Researcher: The surface this nanobody covers is a mostly hydrophobic patch of strands, with a charged loop beside it, on a DUF6504 domain-containing protein from an Anaerolineae bacterium.

The target sequence is MTDIEYFNDPIALMVTINAMGEVSPRQFDWRDQQYTIVSVGRQWQTEDGRHVLVEIPNGDRFELHLDRADLRWRIIKAWRTLAAV

The starting nanobody, numbered sequentially rather than by an antibody scheme, is QVQLQESGGGLVQAGGSLRLSCAASGTIDKIFIMGWYRQAPGKERELVASITSGGITDYADSVKGRFTISRDNAKNTVYLQMNSLKPEDTAVYYCAVVVIQWRGGLVLENYWGQGTQVTVSS

Backbone model:
């Protein structure tokens, strides 16, 4: 069971840099937990900044946002399995 | 551990030009984003222009066609060429950088300059 949760939480972001110099998210720290990114999905630009969809090993997905106004990364949405299990 | 030194601000008449510079120094593995923000009295800080390490630029609508951002990666320096200046461009201009640092992995860290005053008289 997946529900959409909305946030505006700053995160610490670890990245990788490929041979072409392209930067990609690898791991984020959120609310005192580390989340390893196993897949980077859709990326897009808006007037508010850059958006990136990421997936962690349990299949949960997060929308990460590089805020154009302050250059800080935040989680703004999550598609998580709720504790109905 | 990263210091930003802004220069090039000042007083200029409307229609004039200024060129802002910002040099980043200190312990830096790589600079991912460099940019310029501004804050006028009584207003929130806003983006003016930014440029990624790959050369992708982003401009506020209010400055498109008048301002040009560029960077010199060898000098870790970002420039803002401001042409056709208007009184509404009056603000403190802040340099900002997003750096990549090794902290047992590559981590993004933000740094901000102290700001430089730009005043455009009518």
């Amino acid at each position: 069971m997946t529900d959409i949760e909305y946030f505006n939480d700053p995160i610490a972001l670890m990245v990788t840099i490929n041979a072409m110099g392209e930067v990609s998210p690898r791991q984020f720290d959120w609310r005192d937990q580390q989340y390893t990114i196993v897949s980077v999905g859709r990326q897009w630009q808006t007037e508010d900044g850059r958006h990136v969809l990421v997936e962690i090993p349990n299949g949960d997905r997060f929308e990460l946002h590089l805020d154009r106004a302050d250059l800080r990364w935040r989680i703004i949405k999550a598609w998580r399995t709720l504790a109905a299990v | 551990q990263v210091q930003l030194q802004e220069s090039g601000g000042g007083l200029v008449q409307a229609g004039g030009s200024l060129r802002l510079s910002c040099a980043a120094s200190g312990t830096i593995d790589k600079i991912f984003i460099m940019g310029w923000y501004r804050q006028a009295p009584g207003k929130e800080r806003e983006l003016v222009a930014s440029i990624t390490s790959g050369g992708i630029t982003d401009y506020a609508d209010s400055v498109k066609g008048r301002f040009t951002i560029s960077r010199d990666n060898a000098k870790n320096t970002v420039y803002l060429q401001m042409n056709s200046l208007k009184p509404e461009d009056t603000a403190v201009y802040y340099c900002a950088v997003v750096v990549i640092q090794w902290r047992g992995g590559l981590v993004l860290e933000n740094y901000w300059g102290q700001g430089t005053q730009v005043t455009v008289s009518s």

How do they meet?

Modeller: The binder's CDR3 lies along the target's strand at Leu13 and Val15, pairing backbone to backbone. The binder's framework and CDR2 meet the target's loop from Arg68 to Asp70, while side chains from several parts of the nanobody gather around the target's Leu71. All structures here are predicted, and every effect comes from comparing modelled interfaces, with nothing measured.

Researcher: The first trial is Leu108Val, in the binder's CDR3. What happens?

Modeller: Predicted affinity rises. Leucine hydrogen-bonds through its backbone to the target's Leu13 and rests against Val15 and Trp73. Valine keeps that bond and the Trp73 contact, but leans on Leu13 instead of Val15. Elsewhere, the binder's Lys30 reaches the target's Val23, and its Ile33 leaves Leu71. Valine favors strand geometry, which may suit this paired backbone. The replacement is carried forward.

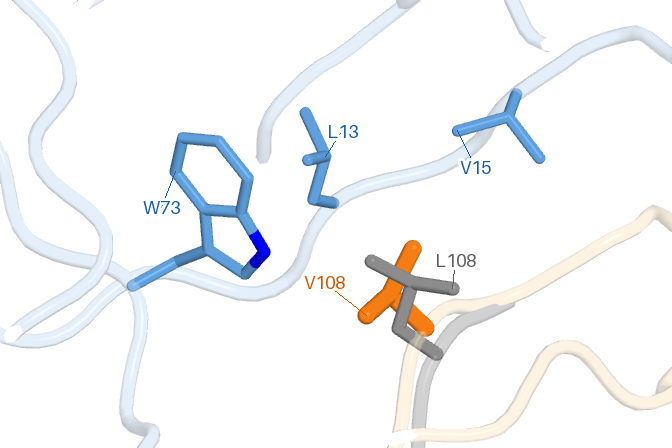
Leu108Val beside the target's Leu13, Val15 and Trp73, with the old side chain gray, the new one orange and target residues blue. The close-ups each come from a single predicted structure, whose polar contacts are dashed; some don't hold up in repeat predictions, and the text doesn't count them.

Researcher: What about Asp58Gln, in CDR2?

Modeller: That variant is predicted to bind far more weakly than the best design so far. Aspartate forms a salt bridge with the target's Arg68, and with glutamine there is no reliable placement of the binder. Glutamine can hydrogen-bond but carries no charge, so losing the charge pairing is a likely cause.

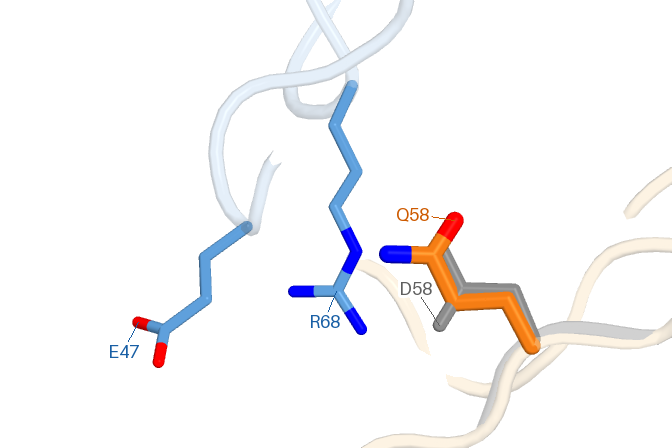
Asp58Gln laid onto the earlier design's pose, with the target's Glu47 and Arg68.

Researcher: And Asp29Val, in CDR1?

Modeller: The predicted effect is positive, so Val29 stays. Aspartate has no consistent contact with the target, and valine just grazes its Ile17. So faint a touch explains little, though removing a charge beside a hydrophobic patch may help.

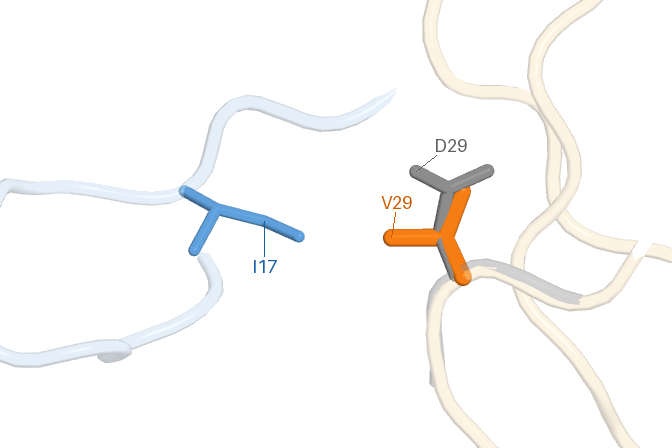
Asp29Val near the target's Ile17.

Researcher: Back in CDR3, how does Ile100Phe fare?

Modeller: Predicted affinity falls sharply. Both side chains sit against the target's Val15 and Val23, but with phenylalanine the binder's Lys30 loses Val23 and its Leu106 loses Thr16. The broad, rigid ring may push neighboring parts of the binder out of place.

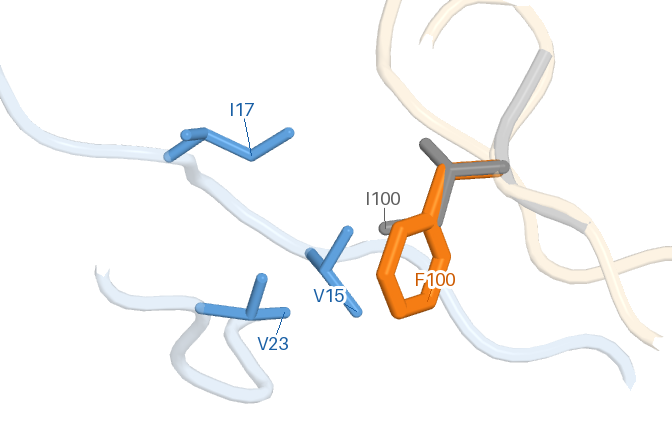
Ile100Phe with the target's Val15, Ile17 and Val23.

Researcher: What does Val97Tyr do, near the base of that loop?

Modeller: It is computed to be strongly unfavorable. Valine makes no lasting contact with the target, yet the tyrosine variant has no dependable binding pose. Contacts don't explain this, but a bulky ring might disturb the nanobody's own packing and the way it presents CDR3.

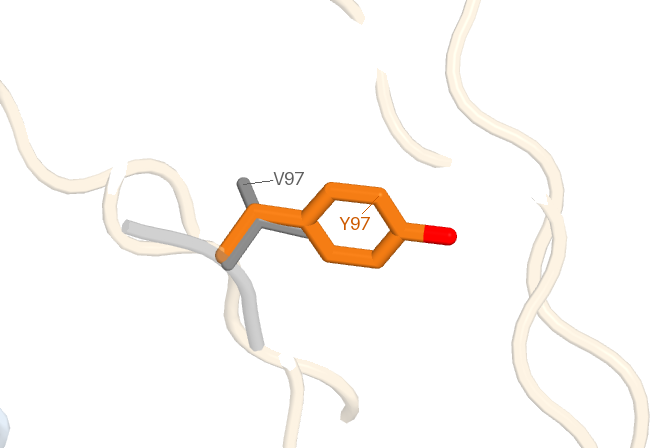
Val97Tyr, with no target residue close enough to be drawn.

Researcher: And next door, Val98Leu?

Modeller: This design is predicted to bind more tightly and becomes the best design so far. Valine touches only the target's Leu71, whereas leucine also reaches Leu66. The binder's Ile33 regains its contact with Leu71 too. The longer side chain seems to fill out a hydrophobic cluster while remaining flexible enough to fit.

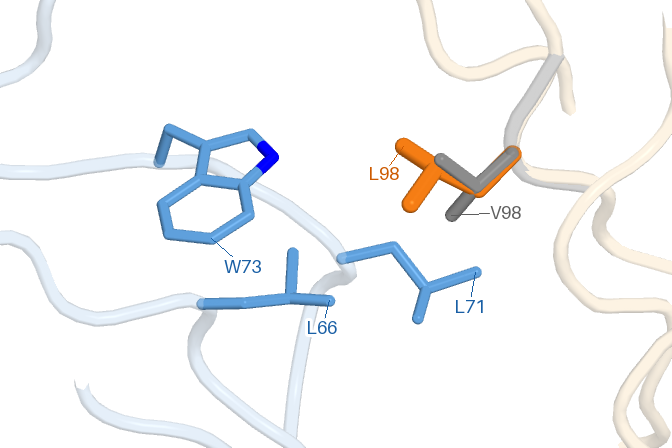
Val98Leu with the target's Leu66, Leu71 and Trp73.

Researcher: What if Val108Leu now restores the original residue at that position?

Modeller: The predicted effect is negative, so valine remains. Leucine keeps the backbone bond to the target's Leu13 and the contacts with Leu13 and Trp73, and it adds Val15. Touching more of the target is therefore no guarantee of a better interface. The result agrees with the first trial and suggests that valine's compact shape fits this spot better.

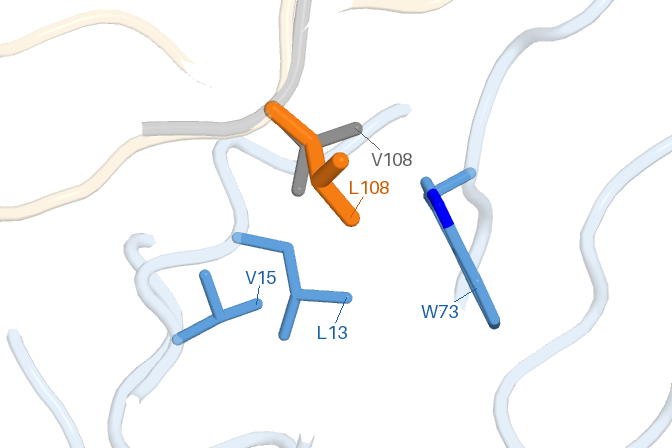
Val108Leu with the target's Leu13, Val15 and Trp73.

Researcher: How about Ala96Trp, where CDR3 begins?

Modeller: Predicted affinity falls a long way. Alanine only brushes the target's Leu71, and with tryptophan the complex has no trustworthy arrangement. A light contact need not mean there is room to spare: the large indole probably cannot fit between the nanobody and this part of the target.

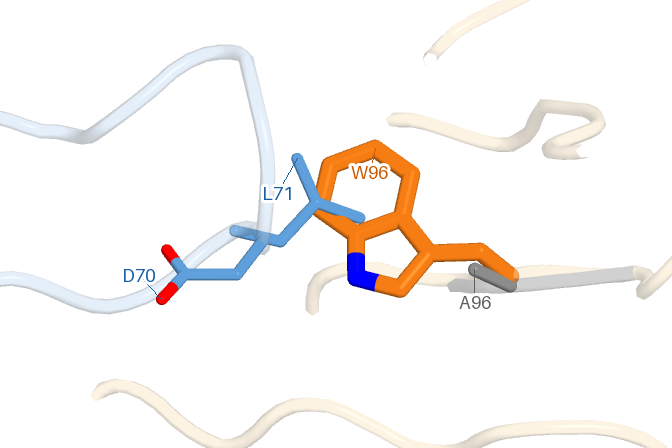
Ala96Trp laid onto the earlier design's pose, with the target's Asp70 and Leu71.

Researcher: At the other end of CDR3, what comes of Asn110Tyr?

Modeller: It is computed to be unfavorable. Asparagine lies against the target's Leu71 and hydrogen-bonds to its backbone. Tyrosine spreads over Leu71, Arg72 and Trp73, bonding to the Trp73 backbone instead. Meanwhile the binder's Lys30 loses a hydrogen bond to the target's Gly21, and its Ile100 loses Ile17. The local gains may come at the price of shifting the binder away from the other side of the patch.

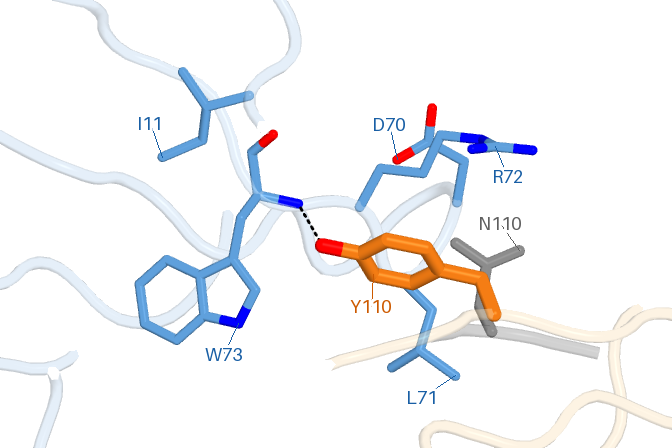
Asn110Tyr with the target's Ile11, Asp70, Leu71, Arg72 and Trp73.

Researcher: What is the outcome of Leu106Val, also in CDR3?

Modeller: The variant is predicted to bind much more weakly. Leucine pairs its backbone with the target's Val15, and it contacts Val15, Thr16 and Ile17. Valine preserves all of this except the Thr16 contact. It may be too short to cover this stretch, so its benefit at position 108 does not transfer here.

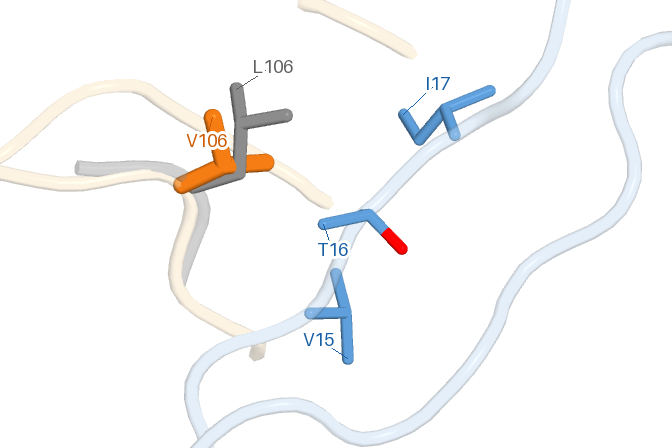
Leu106Val with the target's Val15, Thr16 and Ile17.

Researcher: And Tyr59Pro, in CDR2?

Modeller: Predicted affinity is essentially unchanged, and tyrosine is retained. Its backbone hydrogen-bonds to the target's Arg68, while proline makes only glancing contact with that residue. This bond appears dispensable, unlike the neighboring salt bridge from the binder's Asp58.

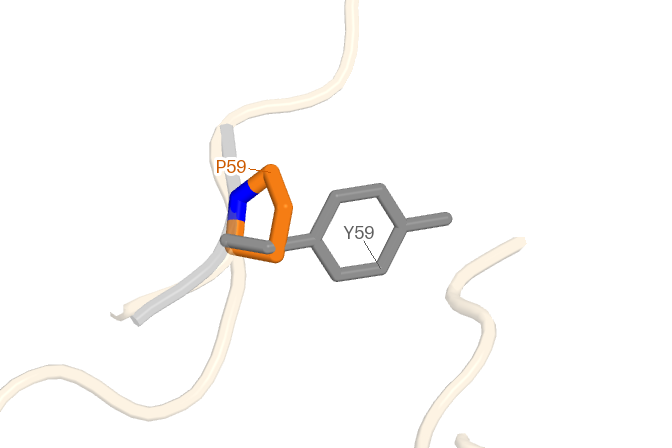
Tyr59Pro, with no target residue near enough to be shown.

Researcher: What does Phe32Leu bring in CDR1?

Modeller: It is computed to be favorable and joins the best design so far. Phenylalanine touches the target's Val23 in the starting design, but by now has no stable contact. Leucine lightly touches Val23. That hardly accounts for the gain, although a smaller side chain might let CDR1 settle more comfortably.

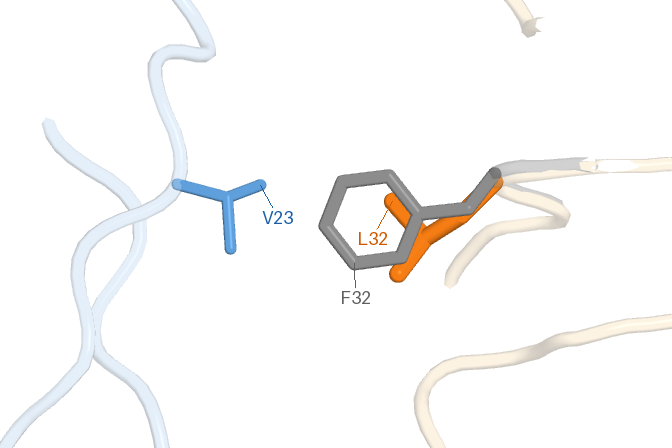
Phe32Leu near the target's Val23.

Researcher: Returning to CDR3, how does Leu98Tyr compare?

Modeller: The predicted effect is strongly negative. Tyrosine keeps leucine's contacts with the target's Leu66 and Leu71, and also touches and hydrogen-bonds to Trp73. However, the binder's Ile33 loses Leu71 and its Val108 loses Trp73. Taken with valine and leucine here, this suggests room for a medium hydrophobic side chain, whereas a large ring with a polar tip displaces its neighbors.

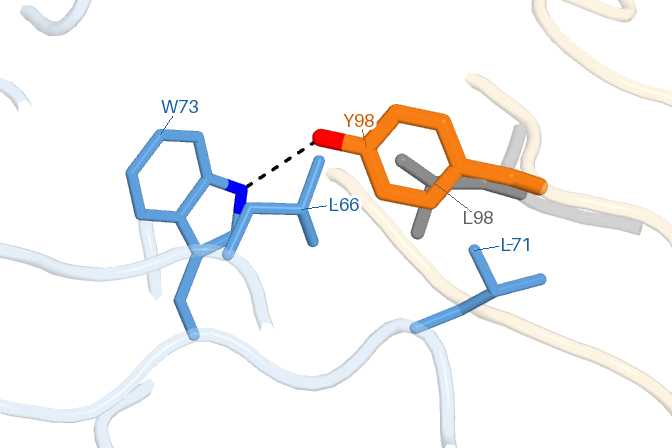
Leu98Tyr with the target's Leu66, Leu71 and Trp73.

Researcher: What about Leu106Val again, now that the binder carries Leu32?

Modeller: Predicted affinity falls, though less steeply than before. Valine again holds the backbone bond and the contacts with the target's Val15 and Ile17 while giving up Thr16. This time the binder's Val108 also loses Trp73. The size of the penalty differs between the two backgrounds, but leucine is preferred in both.

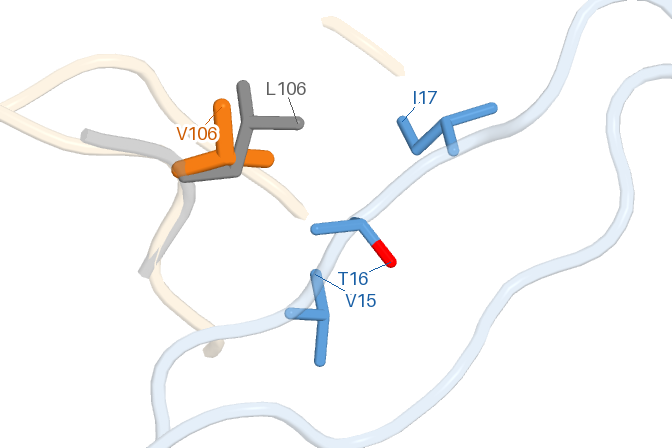
Leu106Val in the Leu32 design, with the target's Val15, Thr16 and Ile17.

Researcher: And Ile33Leu, in CDR1?

Modeller: The predicted effect is neutral, so isoleucine stays. Either side chain rests on the target's Leu71, and the variant adds a contact between the binder's Lys30 and the target's Val23 without a clear benefit. This position seems to accept either shape of a similarly sized hydrophobic group.

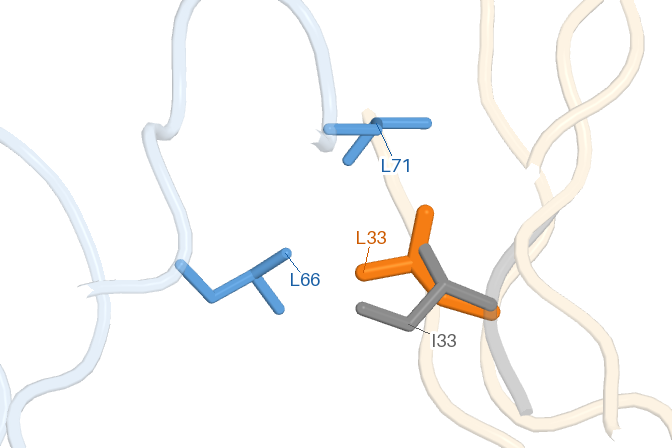
Ile33Leu with the target's Leu66 and Leu71.

Researcher: How does the same pair of residues compare in Leu106Ile?

Modeller: That replacement is computed to be highly unfavorable. Like valine, isoleucine retains the backbone bond and the contacts with the target's Val15 and Ile17, but misses Thr16. A new hydrogen bond from the binder's Asn110 to the backbone of the target's Asp70 does not compensate. Since isoleucine is as large as leucine, shape probably matters more than size. Both valine and isoleucine branch right next to the backbone, while leucine branches farther out.

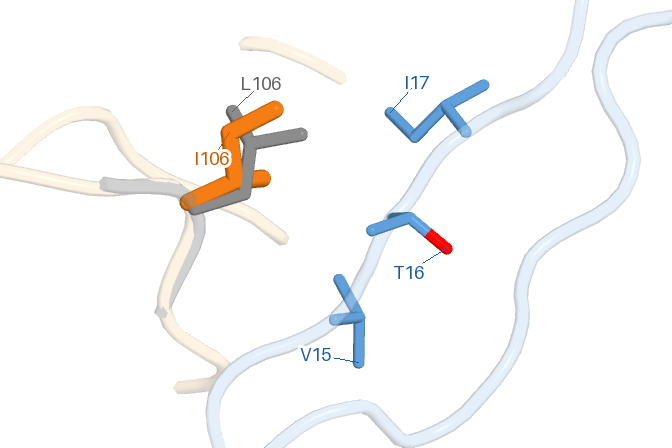
Leu106Ile with the target's Val15, Thr16 and Ile17.

Researcher: What happens with Lys30Pro, in CDR1?

Modeller: The variant is predicted to bind more weakly, and lysine is kept. Lysine hydrogen-bonds to the backbone of the target's Gly21, whereas proline has no persistent contact. Proline cannot donate a hydrogen bond and also restricts the loop, and either could contribute.

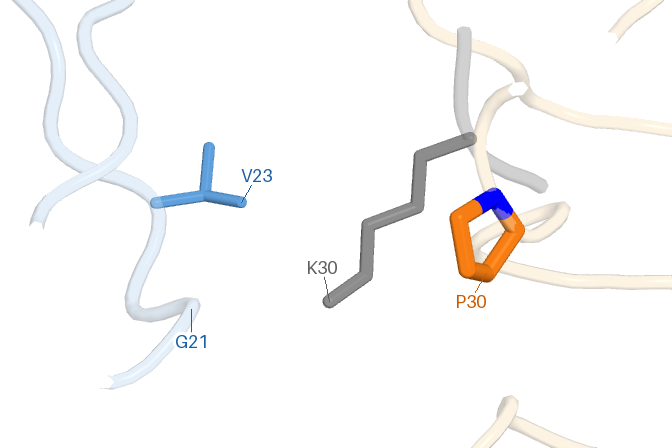
Lys30Pro with the target's Gly21 and Val23.

Researcher: Which design comes out best overall?

Modeller: The one carrying Asp29Val + Phe32Leu + Val98Leu + Leu108Val. It is predicted to bind far more tightly than the starting nanobody, and its interface is modelled with confidence.

Its sequence is QVQLQESGGGLVQAGGSLRLSCAASGTIVKILIMGWYRQAPGKERELVASITSGGITDYADSVKGRFTISRDNAKNTVYLQMNSLKPEDTAVYYCAVLVIQWRGGLVVENYWGQGTQVTVSS

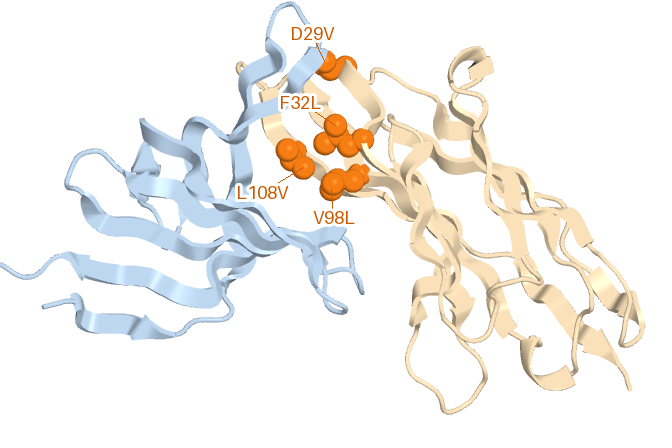
The whole final complex, with the target pale blue, the binder pale orange and the side chains that differ from the start as orange spheres.

Researcher: So what does this target want from a binder?

Modeller: The predictions favor a CDR3 that pairs with the target's Leu13 and Val15 and covers the hydrophobic patch with closely fitted aliphatic side chains. On the binder, that means leucine at 106 across the target's Val15, Thr16 and Ile17, and compact valine at 108 by Leu13 and Trp73. It also means isoleucine at 100 by Val23, leucine at 98 against Leu66 and Leu71, and isoleucine or leucine at 33. Valine at 29 and leucine at 32 are favored at the rim.

Among the binder's polar residues, the predictions favor Asp58 facing the target's Arg68, Lys30 bonding to Gly21, and Asn110 bonding to Leu71. The binder's Tyr37, Leu47 and Trp112 also meet the target around its loop, but their importance is untested.

The predictions argue against aromatic rings at binder positions 96, 97, 98, 100 and 110, branching next to the backbone at 106, losing the charge at 58, and proline at 30. On this surface, an added contact seems worth little if it unseats the contacts around it.